# Antibody Fv substitutions against a bacterial Clan AA aspartic protease

Target, a bacterial Clan AA aspartic protease (possibly a single domain): MMEGVVNARLEPVITVSLLGSAGQTEEVDAVVDTGFNGFLTLPPMLVADLGLPVVGDGKAVLADGSEAVFDLYSVTVLWDGQPRAVETGAVGGDPLVGMALMEGHDLSIQVRDGGRVLIQAGE

Starting Fv: VH: QVQLVQSGAEVKKPGASVKVSCKASGYNFAERFMHWVRQAPGQGLEWMGRILPLLGITKYAPRLQDRVTMTRDTSTSTVYMELSSLRSEDTAVYYCARKVLRLITGQDVWGQGTTVTVSS VL: DVVMTQSPLSLPVTLGQPASISCKSSQSVVDDDGTNFLNWFQQRPGQSPRRLIYKASERVSGVPDRFSGSGSGTDFTLKISRVEAEDVGVYYCMQHIHSPPTFGQGTRLEIK

Folding the sequences together gives this model.
């Protein structure tokens, strides 16, 4: 079971620990985003600090109809008691936790400033 | 609820070592960093280092790295900070804390503090 | 180490009046995204420190809105719009973009 809190901006936030490829460690607060289908996004500086290897690319369609290609990196997340190697984009702004990382878990959010965020393995 | 309960006050002589404990409850101890911060009398706060309990991986302030050791016991959810070769300047209140360095934060959790006095 | 310099070091304030605390860093504490890695902490007498502000300007949940932070790069300010009796204590700024993280020397707020 993992816990978090809703902040003053009404964002559901959890804390996750990250491992880099050579034993680097970082702890981040990430916004839980049910509109994001991937695993994780991290700011580019953190991707660099963790020494994360590029493991592929992804594509997005921009508002003008054009495609953008971006690198995907491999990071290990300590998730619900277990290390998990997942893909992350290097995206500015707050880290995001997406639906793919939460698969198989129930998400409960008390939507108010200081409200509880719970992520529990499903039955 | 999250709680951090520290060991009691210590009085030490110069050249000795001190080991302060911090027992955690109410969260996933192994997966979260624990930080140590100290505060000398009349001085500001000084970050000493951090440990990730699951793997025992540590990072220390460069000024202290030769004298500080952080360890953990996952079976008791306890982190230890040991400072060796004590000097009078090491007289301080020592705190364990969660989330001290976070960008997006809810609630910090700090231990109650442990007073360490180093005197002849 | 990055030096964090606060002023004033002692700040007597009349109840209900505003207070302002300055913090300057010896190096920029902003990342490539424009995020300021600057926290403000409060330590009430006899208590552990608690964080009030992160990212220079964002309030921690439960912190009263009379507290506000501003600034960017190397110059930062904590403001209390109307000082209350429970605001007595020592205030610290802290940067955490450069290793090791470092705190300012503290500003003691007192009611006069």
């Amino acid at each position: 079971m993992m816990e978090g809190v809703v902040n003053a901006r009404l964002e559901p936030v959890i804390t996750v620990s990250l491992l880099g490829s050579a034993g680097q460690t970082e702890e981040v607060d990430a916004v839980v985003d049910t509109g994001f289908n991937g695993f994780l996004t991290l700011p580019p500086m953190l991707v660099a600090d963790l020494g994360l290897p590029v493991v592929g690319d992804g594509k997005a369609v921009l508002a003008d109809g054009s495609e953008a290609v971006f690198d995907l990196y491999s990071v290990t997340v300590l998730w619900d008691g277990q290390p998990r190697a997942v893909e992350t984009g290097a995206v500015g702004g707050d880290p995001l936790v997406g639906m793919a990382l939460m698969e198989g878990h129930d998400l409960s959010i008390q939507v108010r400033d200081g409200g509880r965020v719970l992520i529990q393995a499903g039955e | 609820q999250v709680q951090l309960v520290q060991s009691g006050a210590e009085v030490k002589k110069p050249g000795a070592s001190v080991k302060v404990s911090c027992k955690a409850s109410g969260y996933n101890f192994a997966e979260r960093f624990m930080h140590w911060v100290r505060q000398a009398p009349g001085q500001g706060l000084e970050w000493m280092g951090r440990i990730l309990p699951l793997l025992g991986i540590t990072k220390y302030a460069p000024r202290l790295q030769d004298r500080v050791t952080m360890t953990r016991d996952t079976s008791t959810s306890t982190v230890y900070m040991e400072l060796s070769s004590l000097r009078s300047e090491d007289t301080a209140v020592y705190y364990c804390a969660r989330k001290v360095l976070r960008l997006i934060t809810g609630q910090d959790v700090w231990g109650q503090g442990t007073t360490v006095t180093v005197s002849s | 180490d990055v030096v964090m310099t606060q002023s004033p070091l002692s700040l007597p304030v009349t109840l209900g009046q505003p207070a302002s605390i300055s913090c300057k860093s010896s190096q920029s504490v902003v990342d490539d995204d424009g995020t300021n890695f600057l926290n403000w902490f409060q330590q009430r007498p006899g208590q552990s420190p608690r964080r009030l502000i992160y990212k220079a300007s964002e309030r921690v949940s439960g912190v009263p809105d009379r507290f506000s932070g501003s600034g960017s790069g190397t110059d930062f300010t904590l403001k209390i719009s109307r000082v209350e009796a429970e605001d007595v204590g020592v205030y610290y700024c802290m940067q955490h973009i450069h290793s090791p993280p470092t705190f300012g020397q503290g500003t003691r707020l007192e009611i006069k």

The site centred on target strand residues T25 to D29, which met heavy-chain F33, R50, R102 and I104. Heavy-chain CDR-H1 and CDR-H2 also covered target L78, while the light chain reached target R9, M45, D94 and D113. Numbering is sequential along each chain. All structures and binding outcomes described here were computed, not measured. Each round modified the best design so far, called the incumbent, and was compared with it.

## Round 1. Heavy-chain L54F

L54F enlarged a CDR-H2 leucine that rested against target L78. The predicted gain was large, and the variant became the incumbent. The phenylalanine kept that contact and reached target P83, although heavy-chain L55 and R102 stopped packing against target L19 and E27, respectively. The ring probably covered this nonpolar patch more fully.

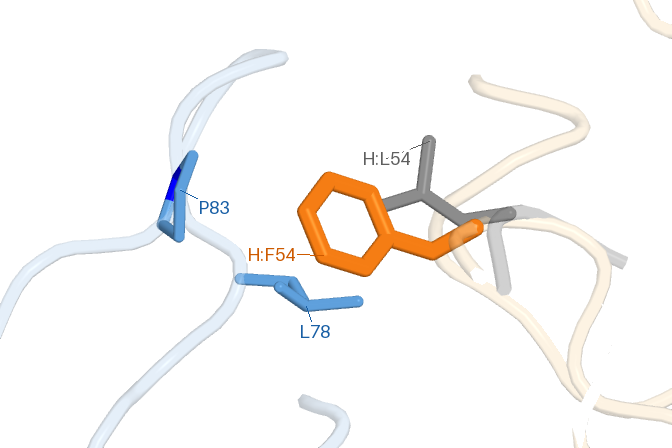
Heavy-chain L54F with target L78 and P83, showing the old side chain in gray, the new one in orange and target residues in blue. Only one of the repeated predictions is pictured each time, with dashes for its possible hydrogen bonds; a bond that most other predictions lack is treated as absent in the text.

## Round 2. Heavy-chain F33A

F33A removed a CDR-H1 ring lying along target T25, E26 and E27, at a position whose backbone hydrogen-bonded to E27. The variant scored far below the incumbent and was dropped. It could not be placed reliably on the target, suggesting that the ring helped seat the Fv against the strand.

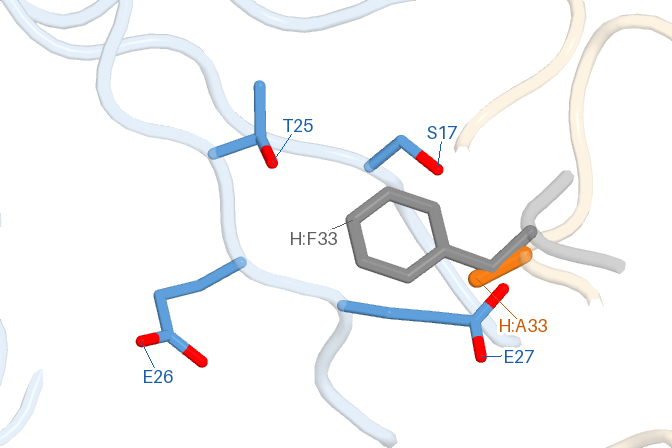
Heavy-chain F33A with target S17, T25, E26 and E27.

## Round 3. Heavy-chain E31L

E31L replaced a CDR-H1 glutamate that touched target L78 and hydrogen-bonded to the backbone of target G81, while its own backbone bonded to target S17. The substitution was predicted to weaken binding greatly and was rejected. Leucine kept the S17 bond and lay against L78 and G81, but lost the G81 hydrogen bond. Nonpolar contact apparently could not replace that polar anchor.

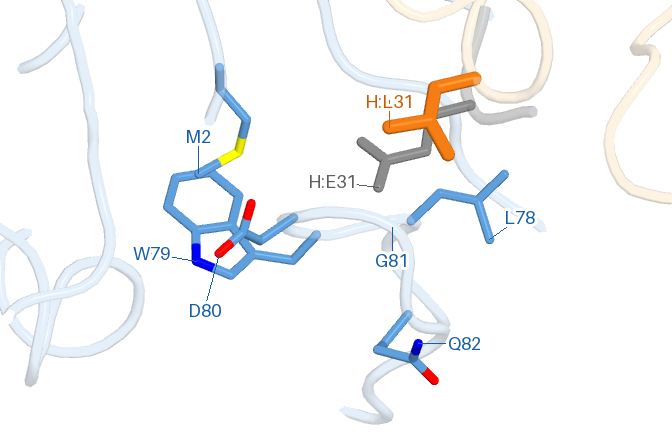
Heavy-chain E31L with target M2 and L78 to Q82.

## Round 4. Heavy-chain F33R

F33R put arginine in place of the ring covering target T25 to E27. The predicted effect was strongly negative, and phenylalanine stayed. No dependable binding geometry emerged, despite the nearby target glutamates. Together with the alanine result, this suggested a need for a flat, nonpolar surface that length and positive charge could not meet.

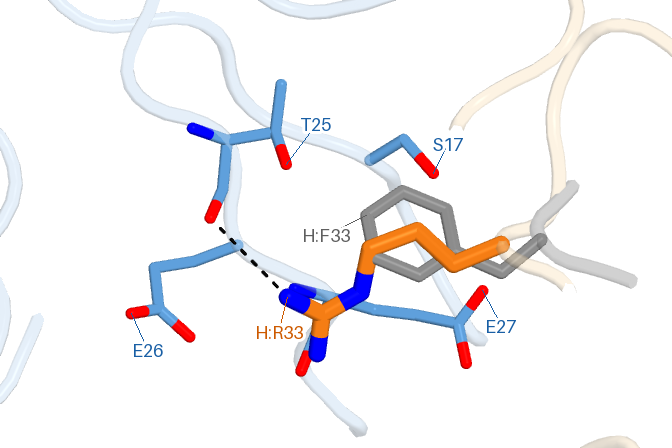
Heavy-chain F33R with target S17, T25, E26 and E27.

## Round 5. Heavy-chain I104M

I104M altered a CDR-H3 residue that contacted target V13, D29 and D94 and bonded to D29 through its backbone. Predicted binding was essentially unchanged, so the incumbent stood. Methionine traded target D94 for V31, while heavy-chain F54 and T105 picked up target L19 and N7, respectively. The two packing arrangements seemed equivalent.

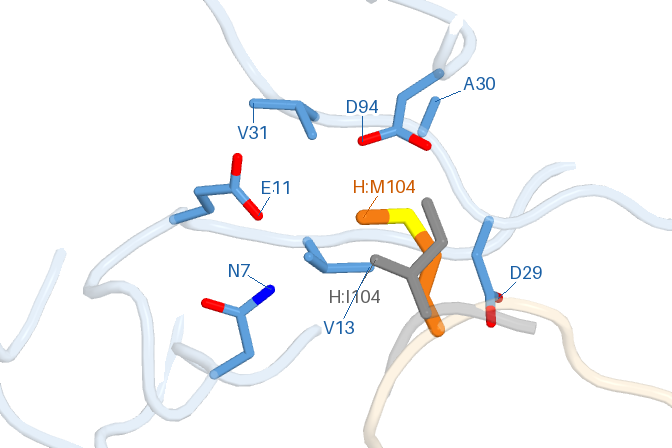
Heavy-chain I104M with target residues including V13, D29, V31 and D94.

## Round 6. Light-chain V60A

V60A shortened a CDR-L2 valine that had no persistent contact with the target. The variant scored level with the incumbent and was not kept. Alanine likewise stayed clear of the target, which probably explained the indifference.

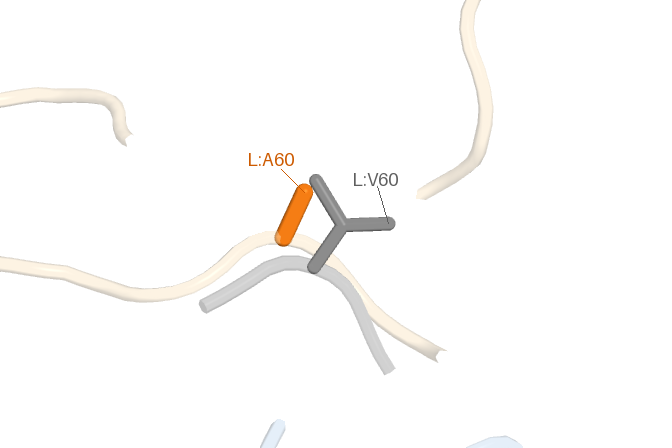
Light-chain V60A, with no target residue near enough to be drawn.

## Round 7. Heavy-chain I104T

I104T introduced a smaller, polar side chain where isoleucine met target V13, D29 and D94. The predicted effect was neutral, and isoleucine remained. Threonine still touched V13 and D29 but lost D94 and the backbone bond. Heavy-chain R102 gained a salt bridge with target E27, heavy-chain F54 reached target L19, and heavy-chain T105 shifted from target V13 to N7. These adjustments may have offset the losses.

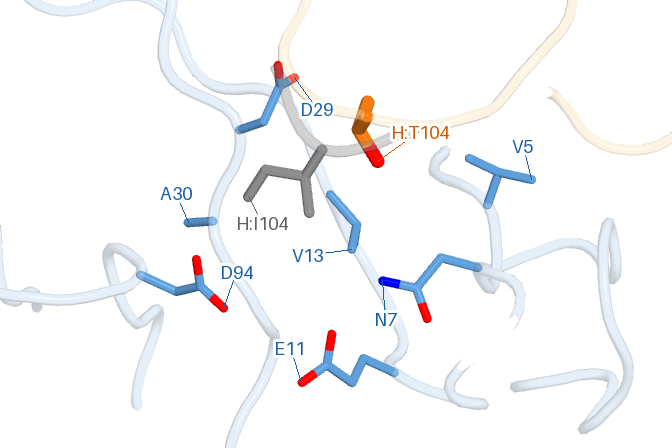
Heavy-chain I104T with target residues including N7, V13, D29 and D94.

## Round 8. Heavy-chain K99L

K99L replaced a lysine at the base of CDR-H3 that made no lasting target contact. The modelled interface improved, and the variant became the incumbent. Leucine only grazed target E27, but heavy-chain R32 now packed against that glutamate and formed a salt bridge with it, giving up a hydrogen bond to the target T15 backbone. Heavy-chain V100 also reached target T15. The benefit was probably indirect, with removal of the lysine letting neighbouring residues settle against the target.

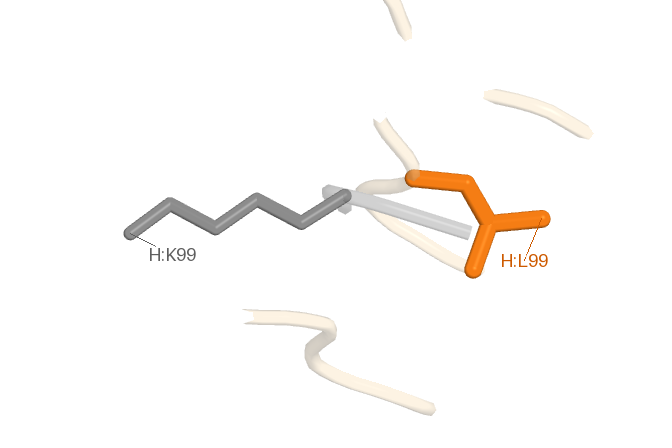
Heavy-chain K99L, with no target residue near enough to be drawn.

## Round 9. Heavy-chain I57L

I57L moved the branch point of a CDR-H2 side chain resting on target T25. There was no clear predicted gain or loss, and the incumbent was retained. Leucine made the same contact, suggesting that exact shape mattered little here.

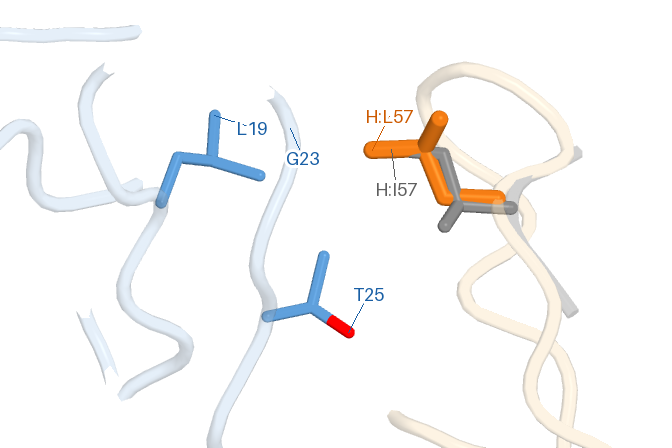
Heavy-chain I57L with target L19, G23 and T25.

## Round 10. Heavy-chain I57V

I57V trimmed one carbon from the same isoleucine beside target T25. The variant scored about the same as the incumbent and was set aside. Valine still reached T25, which probably made the trimming harmless. Heavy-chain L55 regained target L19 without evident benefit.

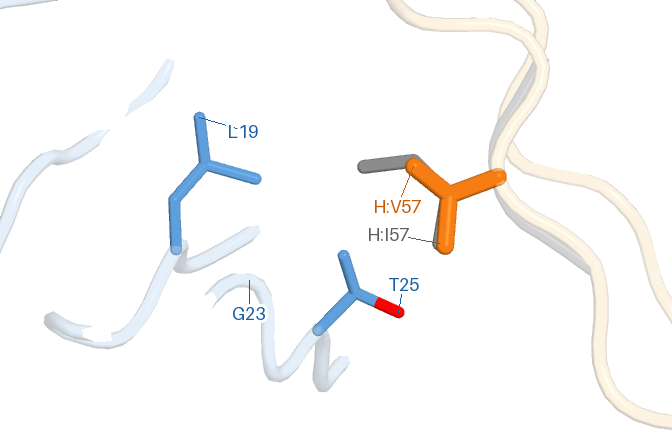
Heavy-chain I57V with target L19, G23 and T25.

## Round 11. Light-chain D32G

D32G removed a CDR-L1 side chain at a position that only brushed target M45. Predicted binding held steady, and aspartate stayed. Glycine was equally peripheral, so the charge seemed to contribute little.

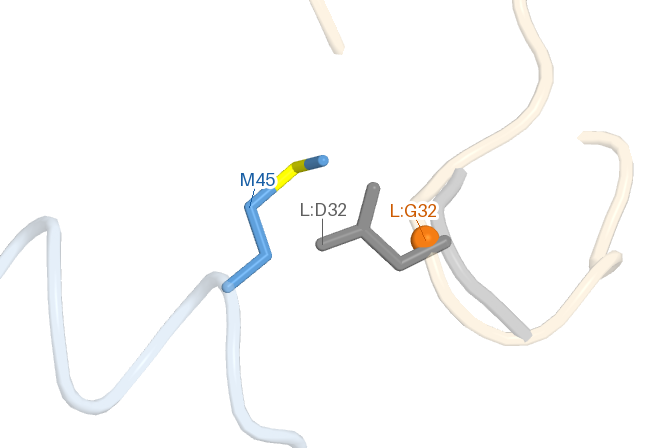
Light-chain D32G with target M45.

## Round 12. Heavy-chain I104W

I104W introduced a bulky ring where isoleucine now contacted target V13, D29, A30 and D94, with backbone hydrogen bonds to target N7 and D29. The predicted effect was negligible, and the incumbent stood. Tryptophan merely skimmed D29. Heavy-chain R102 lost its backbone pairing with target D29 and heavy-chain T105 left target V5, while heavy-chain L103 gained target P95. The contacts did not explain why these losses were tolerated.

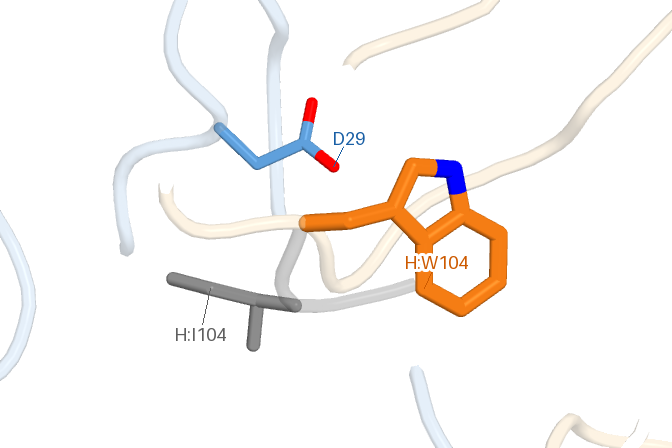
Heavy-chain I104W with target D29, the old binder superimposed on the new pose.

## Round 13. Heavy-chain L103T

L103T replaced a CDR-H3 leucine in marginal contact with target D29. The substitution was predicted to strengthen binding and was carried forward. Threonine hydrogen-bonded to D29, although heavy-chain R102 and I104 lost packing against target V28 and A30, respectively. A hydroxyl probably suited the carboxylate better than a hydrocarbon side chain did.

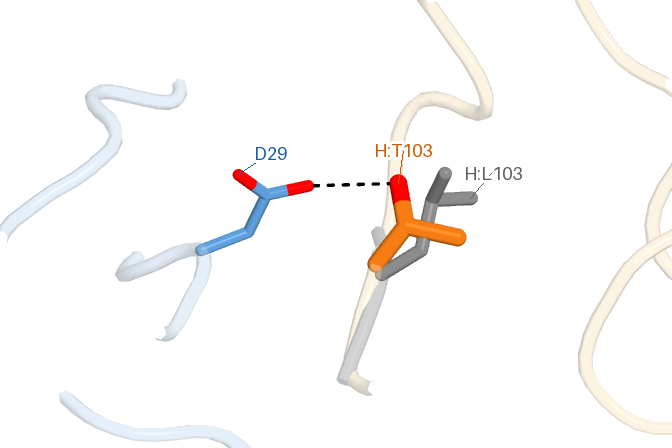
Heavy-chain L103T with target D29.

## Round 14. Light-chain D33Q

D33Q changed a CDR-L1 aspartate that lay against target G92 and hydrogen-bonded to the target G93 backbone. The variant scored on a par with the incumbent and was not adopted. Glutamine kept the G92 contact without the bond, which may have been worth little at this loop.

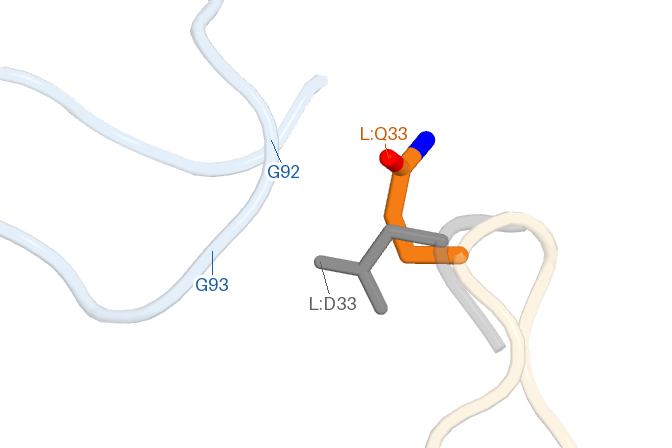
Light-chain D33Q with target G92 and G93.

## Round 15. Heavy-chain T105A

T105A shortened a CDR-H3 threonine touching target V5 and V13. The modelled interface neither improved nor deteriorated appreciably, and threonine remained. Alanine kept V13, lost V5 and formed a backbone hydrogen bond to target D29, while heavy-chain I104 regained target A30. These changes plausibly cancelled out.

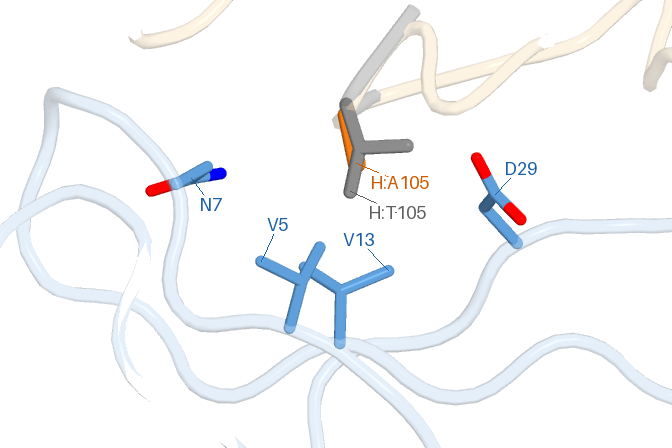
Heavy-chain T105A with target V5, N7, V13 and D29.

## Round 16. Light-chain K55Y

K55Y replaced the CDR-L2 lysine that formed a salt bridge with target D94. Predicted binding was about the same, so lysine stayed. Tyrosine hydrogen-bonded to the same aspartate, apparently exchanging one polar interaction for another of similar value.

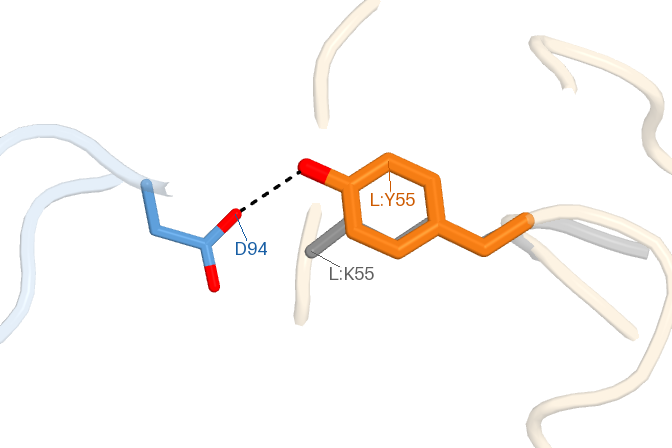
Light-chain K55Y with target D94.

## Round 17. Heavy-chain I57S

I57S placed a small, polar residue where isoleucine met target T25. The predicted effect was neutral, and the incumbent was kept. Serine scarcely reached T25. Taken with the leucine and valine results, this implied that the contact added little.

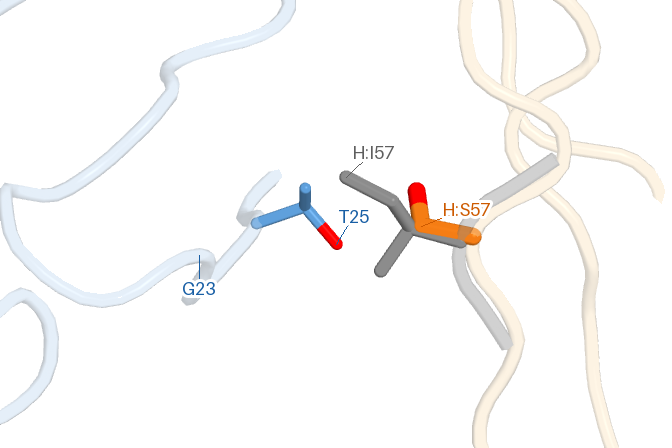
Heavy-chain I57S with target G23 and T25.

## The resulting design

The best design combined heavy-chain L54F, K99L and L103T. It scored far above the start, and its interface was modelled with confidence.

Final Fv: VH: QVQLVQSGAEVKKPGASVKVSCKASGYNFAERFMHWVRQAPGQGLEWMGRILPFLGITKYAPRLQDRVTMTRDTSTSTVYMELSSLRSEDTAVYYCARLVLRTITGQDVWGQGTTVTVSS VL: DVVMTQSPLSLPVTLGQPASISCKSSQSVVDDDGTNFLNWFQQRPGQSPRRLIYKASERVSGVPDRFSGSGSGTDFTLKISRVEAEDVGVYYCMQHIHSPPTFGQGTRLEIK

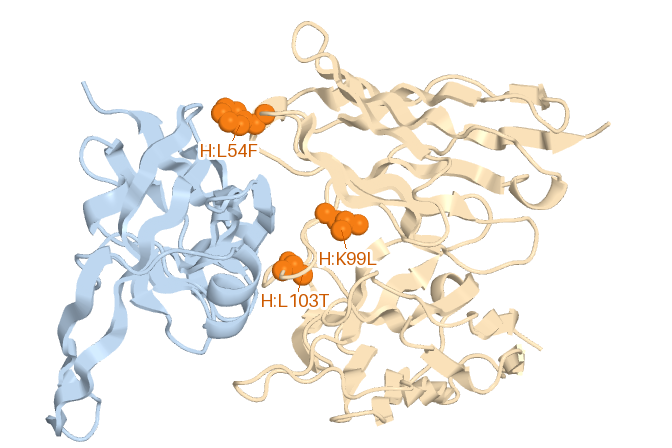
The final complex, with the target in pale blue, the Fv in pale orange and side chains that differ from the start as orange spheres.

## What the target wants from a binder

The predictions favored aromatic rings at two heavy-chain positions: F33 along the target T25 to E27 strand, and F54 over target L78 and P83. They also favored hydrogen-bonding side chains opposite polar groups, with heavy-chain E31 meeting the target G81 backbone and heavy-chain T103 meeting target D29. Leucine was preferred to lysine at heavy-chain 99, possibly because it let heavy-chain R32 pair with target E27.

Heavy-chain 57, 104 and 105 and light-chain 32, 33, 55 and 60 tolerated the substitutions tried without a predicted gain, so a visible contact was not always an important one. The changes to avoid, according to the predictions, were replacing heavy-chain F33 with a small or positively charged residue and trading the hydrogen bond of heavy-chain E31 for nonpolar packing.